# Nanobody variants against Antitoxin

The target was Antitoxin, possibly a single domain of it: MCQISIKIPDAVLYDTHMSADEAAEFARRTVAMGYYTQNNVSIGYCAQIAGMTEEDFIKYLGQNQISIFQFGSKKEFMEELTNA

The starting nanobody (VHH), numbered sequentially like the target: EVQLVESGGGLVQAGGSLRLFCAASGFTLSDYLTAWLRQAPGKRREWVADIESNGIIDYADSVKDRFTISRDNAKNTVSLQMNSLKPEDTAIYFCARVDLLEVLFGGISPLESAYWGQGTQVTVSS

In silico complex, binder last:
């Protein structure tokens, strides 16, 4: 398990009306989404980063208009479905 | 008892429209990926459109801008609105559900996870 720390200017938290805990939750979700969309990290690992269950992370993806199929995986999935 | 029943197929002239329905009983459609696939005579089954449990929609290039998939959670149905129909769209259309959690986390292949309807015939005459 790797731990990474982020420093955020106090003015940002003040202006957005976030507590430190709220900012931490926001950062975790943002980082998880970035790894998912930009680095093809699996749903399981992204859910762990976000502090969510896998089911809840899938709902979170849908709220952000993001498919559970990462680059290229839809085609492979549909090929398996059609190769009966 | 789990059932998927397709309806709305028929004979239509080229340029016409048809709306297919996939009605589910024994389970909640919005918990699953629902796909429309079709099989023309002498051809392999092909993917047409799908809607993920989270509502994300995708289409095959050949039907994009002509077909619209939608889900009605209150009626537990998925529909496929087919506009500007072509003779090439002639096929048996199947509705299938897939439990993506089983596939992603349960070690079950998409084919093994899939549950299929009986199909409905669409015939587009020139």
């Amino acid at each position: 398990m790797c731990q990474i720390s982020i420093k955020i200017p106090d003015a940002v938290l003040y202006d957005t009306h976030m507590s430190a805990d709220e900012a931490a939750e926001f950062a975790r979700r943002t980082v998880a989404m970035g790894y998912y969309t930009q680095n093809n990290v699996s749903i399981g690992y992204c859910a762990q980063i976000a502090g969510m269950t896998e089911e809840d992370f899938i709902k979170y993806l849908g709220q952000n208009q993001i498919s559970i199929f990462q680059f290229g995986s839809k085609k492979e999935f549909m090929e398996e479905l059609t190769n009966a | 008892e789990v059932q998927l029943v397709e309806s709305g197929g028929g004979l239509v002239q080229a340029g016409g429209s048809l709306r297919l329905f996939c009605a589910a009983s024994g389970f909640t459609l919005s918990d699953y990926l629902t796909a429309w696939l079709r099989q023309a005579p002498g051809k392999r089954r092909e993917w047409v459109a799908d809607i993920e449990s989270n509502g994300i929609i995708d289409y095959a290039d050949s039907v994009k801008d002509r077909f619209t998939i939608s889900r009605d959670n209150a009626k537990n149905t998925v529909s496929l609105q087919m506009n500007s129909l072509k003779p090439e769209d002639t096929a048996i259309y199947f509705c299938a559900r897939v439990d993506l959690l089983e596939v992603l986390f349960g070690g079950i292949s998409p084919l093994e996870s899939a549950y299929w309807g009986q199909g409905t015939q669409v015939t587009v005459s020139s």

All structures and effects on binding described here came from computation, and none was measured in the lab.

## CDR3 and the target's helices

The first mutant, P110I, was predicted to bind more weakly than the starting nanobody. In CDR3, P110 had rested against the target's helical residues F77 and E80. With isoleucine there, the complex could not be modelled reliably. Proline restricts the backbone, so it may have held the loop in a shape that suited this helix.

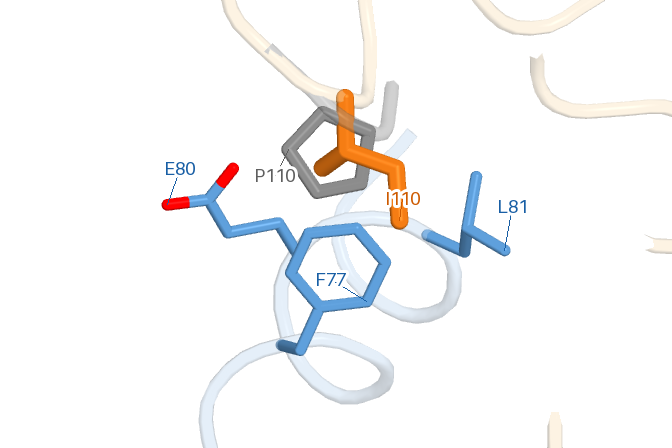
The P110I swap beside target F77, E80 and L81, with the old side chain in gray, the new one in orange and target residues in blue. These views use one predicted model apiece and draw its polar contacts as dashes; the discussion ignores those that don't recur across predictions.

L101F, also in CDR3, left computed binding about where it was. The leucine had only grazed target I58, and the phenylalanine only grazed target E54. Neither engaged the surface much, which probably explains why a larger hydrophobic group made no difference.

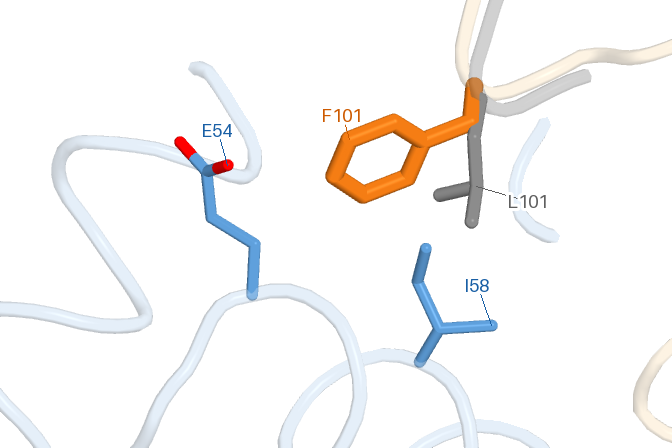
L101F, shown with target E54 and I58.

The double mutant V98F+L101V underperformed in silico, leaving the starting design as the incumbent. The binder's V98 had sat against target F77 and L81, with L101 at the edge of target I58, and the mutant yielded no trustworthy pose. A ring at position 98 may have been too bulky for the space, but neither swap was tested alone.

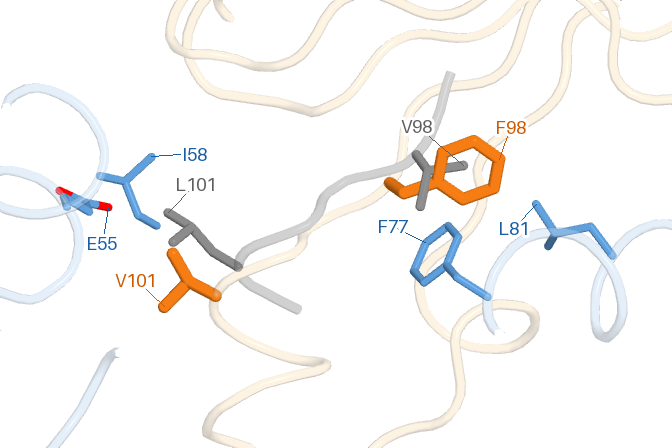
V98F+L101V, with target E55, I58, F77 and L81.

## Around target I68 and F69

With L33Y in CDR1, the modelled interface improved, and this mutant became the incumbent. Leucine had reached only target F69, whereas tyrosine contacted F69, F77 and M78. The ring seemed to bridge the target's loop and its neighboring helix, a hydrophobic patch well suited to an aromatic side chain.

Nearby, binder W47 gained target K74 and binder L100 gained target F69, while binder D50 and V98 lost their contacts with target M78 and L81, respectively.

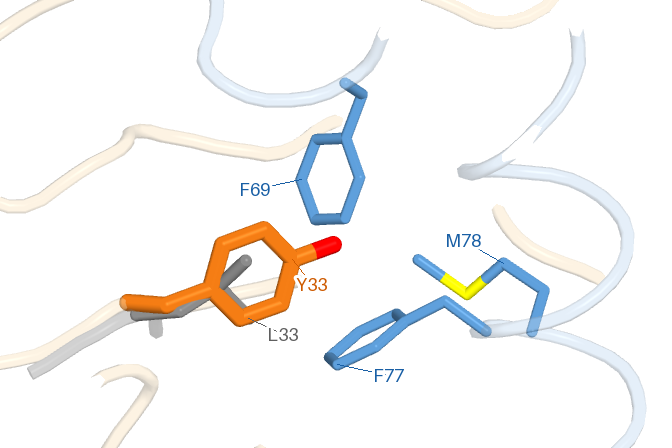
L33Y, shown with target F69, F77 and M78.

Y33K+L111W sent computed binding sharply down, and the incumbent stayed. The binder's Y33 had lain against target F69, F77 and M78, while L111 in CDR3 had merely brushed target E80 and L81. No dependable pose emerged for the mutant. Placing a charge in a hydrophobic patch was a plausible cause, although the bulky tryptophan could also have contributed.

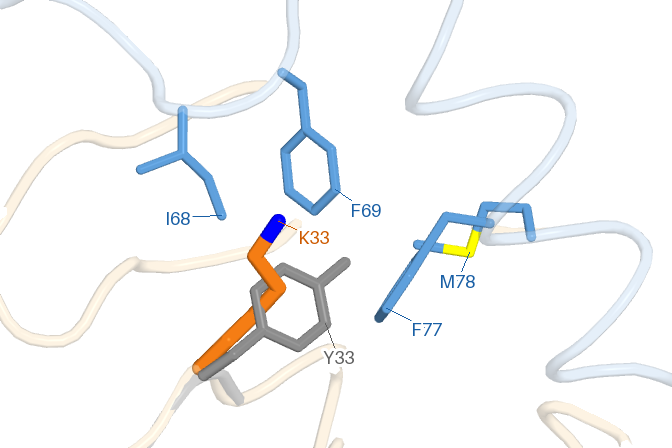
Y33K with target I68, F69, F77 and M78, the variant superimposed on the earlier design's pose.

The CDR2 mutant E52F was predicted to bind far worse. Glutamate had hydrogen-bonded to target S67 and to the backbone of target I68, besides lying against S67 and F69. The mutant could not be placed on the target with any confidence. A phenylalanine side chain cannot form those hydrogen bonds, which suggests that this part of the loop needed a polar partner despite its hydrophobic neighbors.

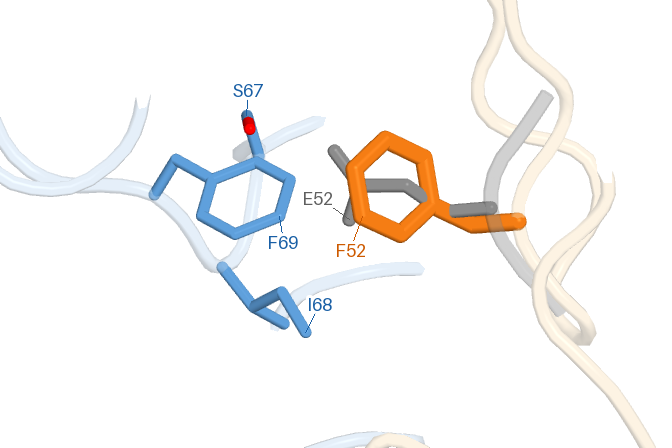
E52F beside target S67, I68 and F69.

L100V in CDR3 outperformed the incumbent in silico and was carried forward with L33Y. Leucine had touched target I68, F69 and F77, and valine kept only I68. The contacts alone did not explain the gain. Perhaps the shorter side chain fitted more easily near the binder's Y33, which used the same two target phenylalanines.

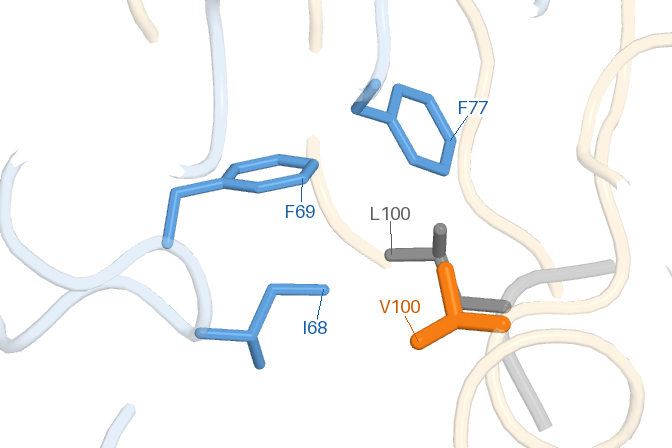
L100V, shown with target I68, F69 and F77.

## Beside target E80 and L81

Computed binding went down with S109Y, so the swap was dropped. This CDR3 position made only glancing contact with target E80, whether it held serine or tyrosine. The large ring found no new partner, and the contacts offered no clear reason for the decline.

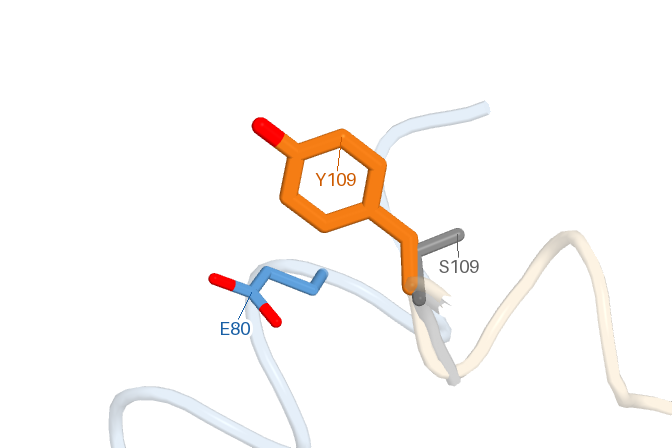
S109Y next to target E80.

With A114Y, near the end of CDR3, the modelled interface deteriorated badly. Alanine had scarcely reached target L81, and tyrosine settled against it. Binder L37 also gained target L81, binder V100 gained target F77, and binder R44 formed a hydrogen bond to target N83.

However, the binder's Y33, E52 and L101 lost packing against target M78, I68 and E55, respectively. Accommodating the ring may have shifted the nanobody at the expense of more valuable contacts. Alanine was retained.

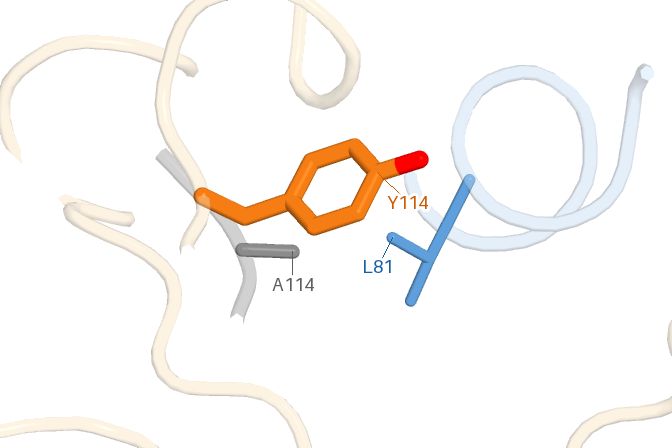
A114Y next to target L81.

## From target E54 to K74

N54Y+F105V was predicted to bind more tightly and became the incumbent, adding to L33Y+L100V. In CDR2, N54 had contacted target I58 and G62 and hydrogen-bonded to the I58 backbone. Tyrosine instead lay over target G62 and Q63 and made a backbone hydrogen bond with target Q65. Glycine leaves an open patch on a helix, which may have suited a flat ring.

In CDR3, V105 kept the phenylalanine's contact with target E54 but not the one with target I43. Elsewhere, binder L101 and L104 gained target I58, and binder L37 gained target L81. Packing was lost between binder E52 and target I68, and between binder I56 and target G62. Since the swaps came together, neither could be given the credit.

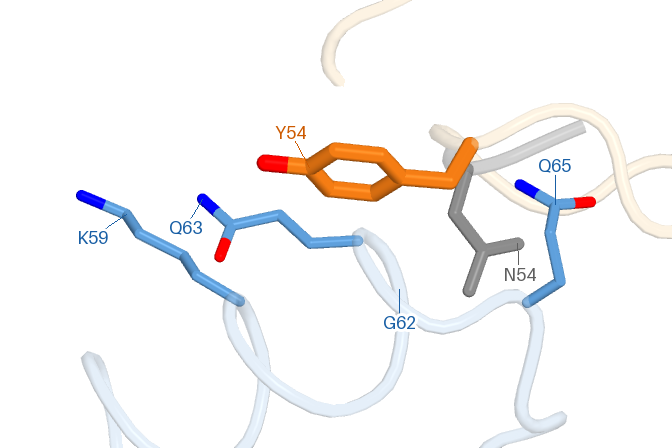
N54Y with target K59, G62, Q63 and Q65, the old binder superimposed on the new pose.

L104G underperformed the new incumbent in silico by a wide margin. This CDR3 leucine had nestled against target I58 and I68, and the glycine mutant gave no reliable pose. Removing the side chain probably left those isoleucines uncovered, and glycine's flexibility may also have loosened the loop.

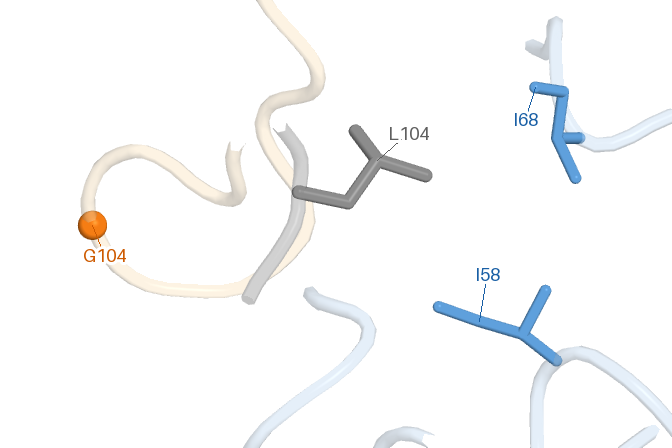
L104G with target I58 and I68, the variant superimposed on the earlier design's pose.

For D50I in CDR2, computed binding went down steeply. Aspartate had formed a salt bridge with target K74, and isoleucine traded that for contact with target M78. The binder's Y33 moved off target F77 and M78 and onto I68, while binder W47 lost target K74.

New packing of binder D58 on target K74 and binder V98 on target L81 did not compensate. The likely costs were the missing charge pair and the disturbance around Y33, and the swap was not kept.

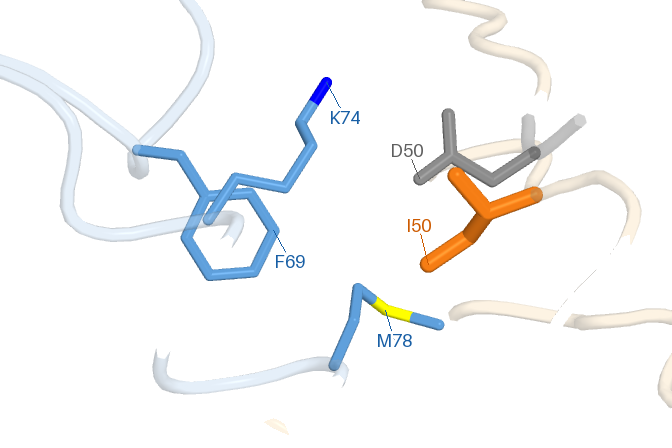
D50I, shown with target F69, K74 and M78.

## The target's C-terminus, the Q65 loop and the I58 patch

L111A was predicted to bind about as well as the incumbent, which stayed in place. In that design, the binder's L111 touched target L81 and N83, whereas alanine touched the terminal A84. A large hydrophobic side chain appeared unnecessary at this edge of the site.

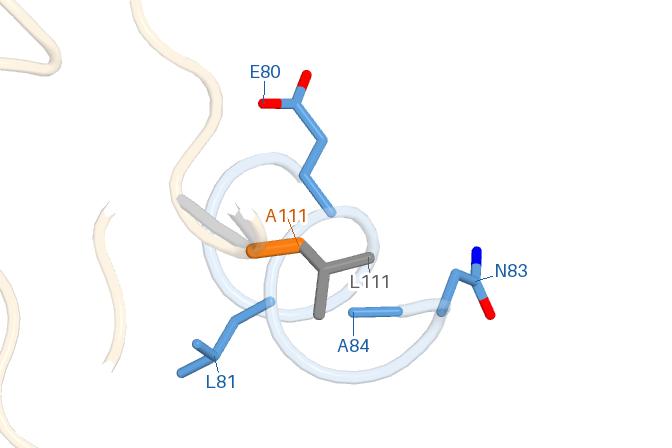
L111A beside target E80, L81, N83 and A84.

The modelled interface deteriorated with I56R in CDR2. Isoleucine had lain along target Q65, I66 and S67, and arginine held on to S67 alone. A compact, branched hydrophobic group apparently fitted this stretch of loop better than a long, flexible, charged one.

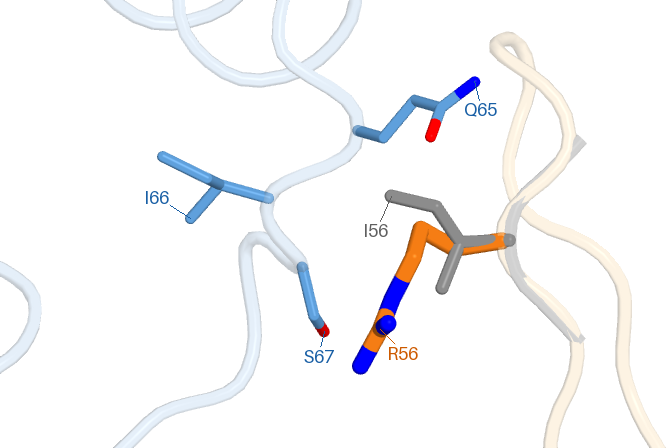
I56R, shown with target Q65, I66 and S67.

L101N made no appreciable difference to computed binding and was not adopted. The incumbent's L101 contacted target E55 and I58, and asparagine kept only E55. Together with the earlier neutral result for phenylalanine, this suggested that the position contributed little and tolerated quite different chemistry.

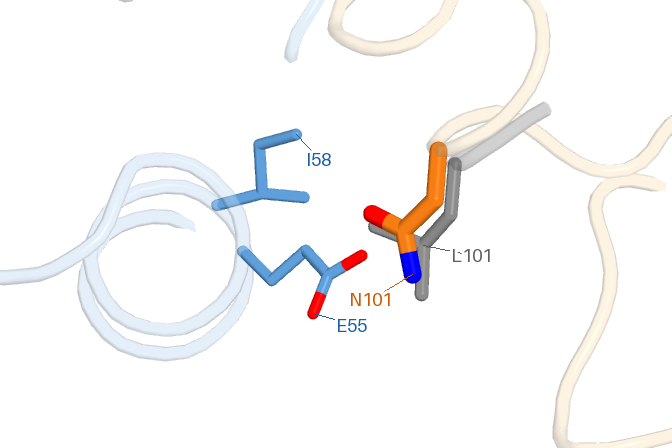
L101N beside target E55 and I58.

L104M performed on a par with the incumbent in silico, so leucine stayed. Methionine preserved the contacts with target I58 and I68 and also reached target I43. Set beside the glycine mutant, this implied that hydrophobic coverage of I58 and I68 mattered, while the extra reach added little.

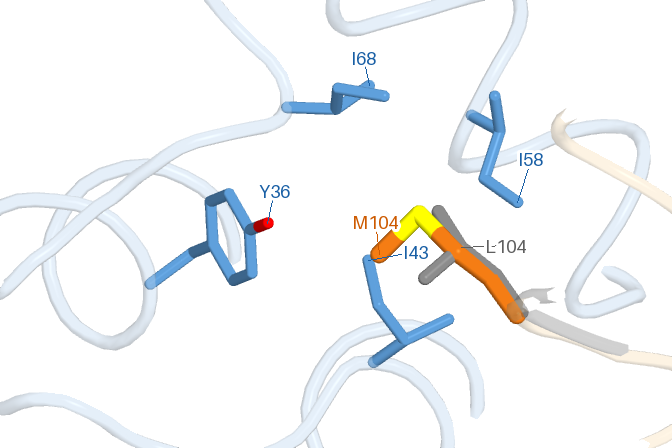
L104M, shown with target Y36, I43, I58 and I68.

I56S was predicted to bind much more weakly. Where isoleucine had covered target Q65, I66 and S67, serine just skimmed S67. The neighboring binder residue Y54 also lost its contact with target Q63 and its backbone hydrogen bond with target Q65.

Binder V103 and L111 picked up target F77 and A84, respectively, without making up the loss. As both arginine and serine fell short, isoleucine's shape and hydrophobicity probably helped seat CDR2 against the loop.

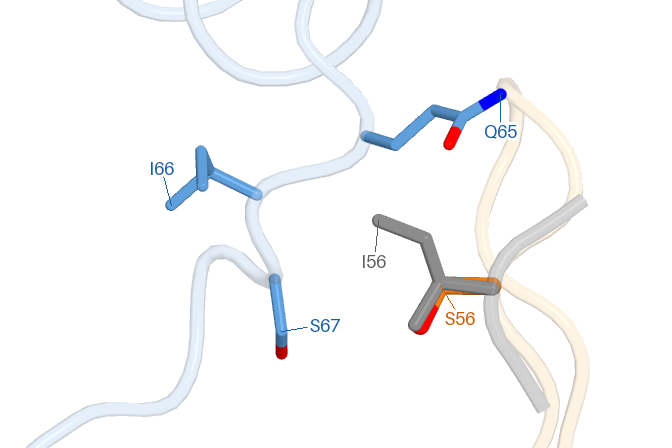
I56S beside target Q65, I66 and S67.

## What this target wants from a binder

The best design overall carried L33Y+N54Y+L100V+F105V. It was predicted to bind far better than the start, and its interface was modelled with confidence.

Its sequence: EVQLVESGGGLVQAGGSLRLFCAASGFTLSDYYTAWLRQAPGKRREWVADIESYGIIDYADSVKDRFTISRDNAKNTVSLQMNSLKPEDTAIYFCARVDVLEVLVGGISPLESAYWGQGTQVTVSS

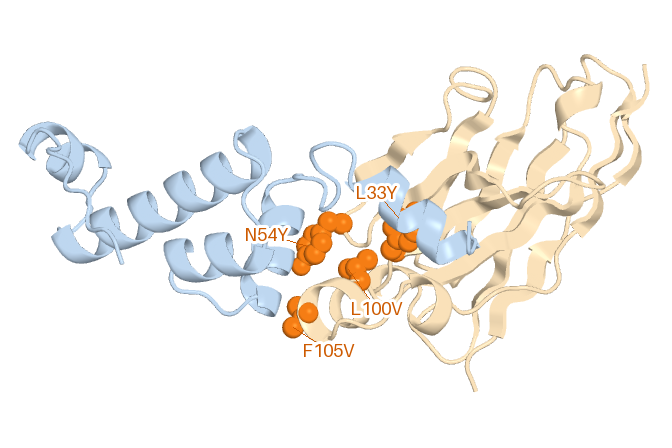
The whole final complex, with the target in pale blue, the binder in pale orange and the side chains that differ from the start as orange spheres.

The predictions favored hydrophobic coverage of two target patches. For F69, F77 and M78, that meant tyrosine at binder position 33. For I58 and I68, it meant leucine or methionine at binder position 104, with valine preferred over leucine at 100. The binder's V98 and P110 and its framework residues L37, W47 and W116 lined the target helix bearing F77, M78 and L81, although the framework positions were never varied.

The models also favored specific polar partners in CDR2: aspartate at 50, which joined binder D58 in pairing with target K74, and glutamate at 52 to hydrogen-bond with target S67 and the I68 backbone. Isoleucine at 56 suited the target loop from Q65 to S67, and binder Y54 and V105 were favored as a pair. Binder positions 101 and 111 tolerated the single swaps tried.

The predictions argued against replacing the acids at 50 and 52 with hydrophobic residues, making 56 polar or charged, stripping the side chain from 104, or exchanging the proline at 110 for isoleucine. They also disfavored tyrosine at 109 and 114, even where it added contacts, so extra bulk was no guarantee of better computed binding.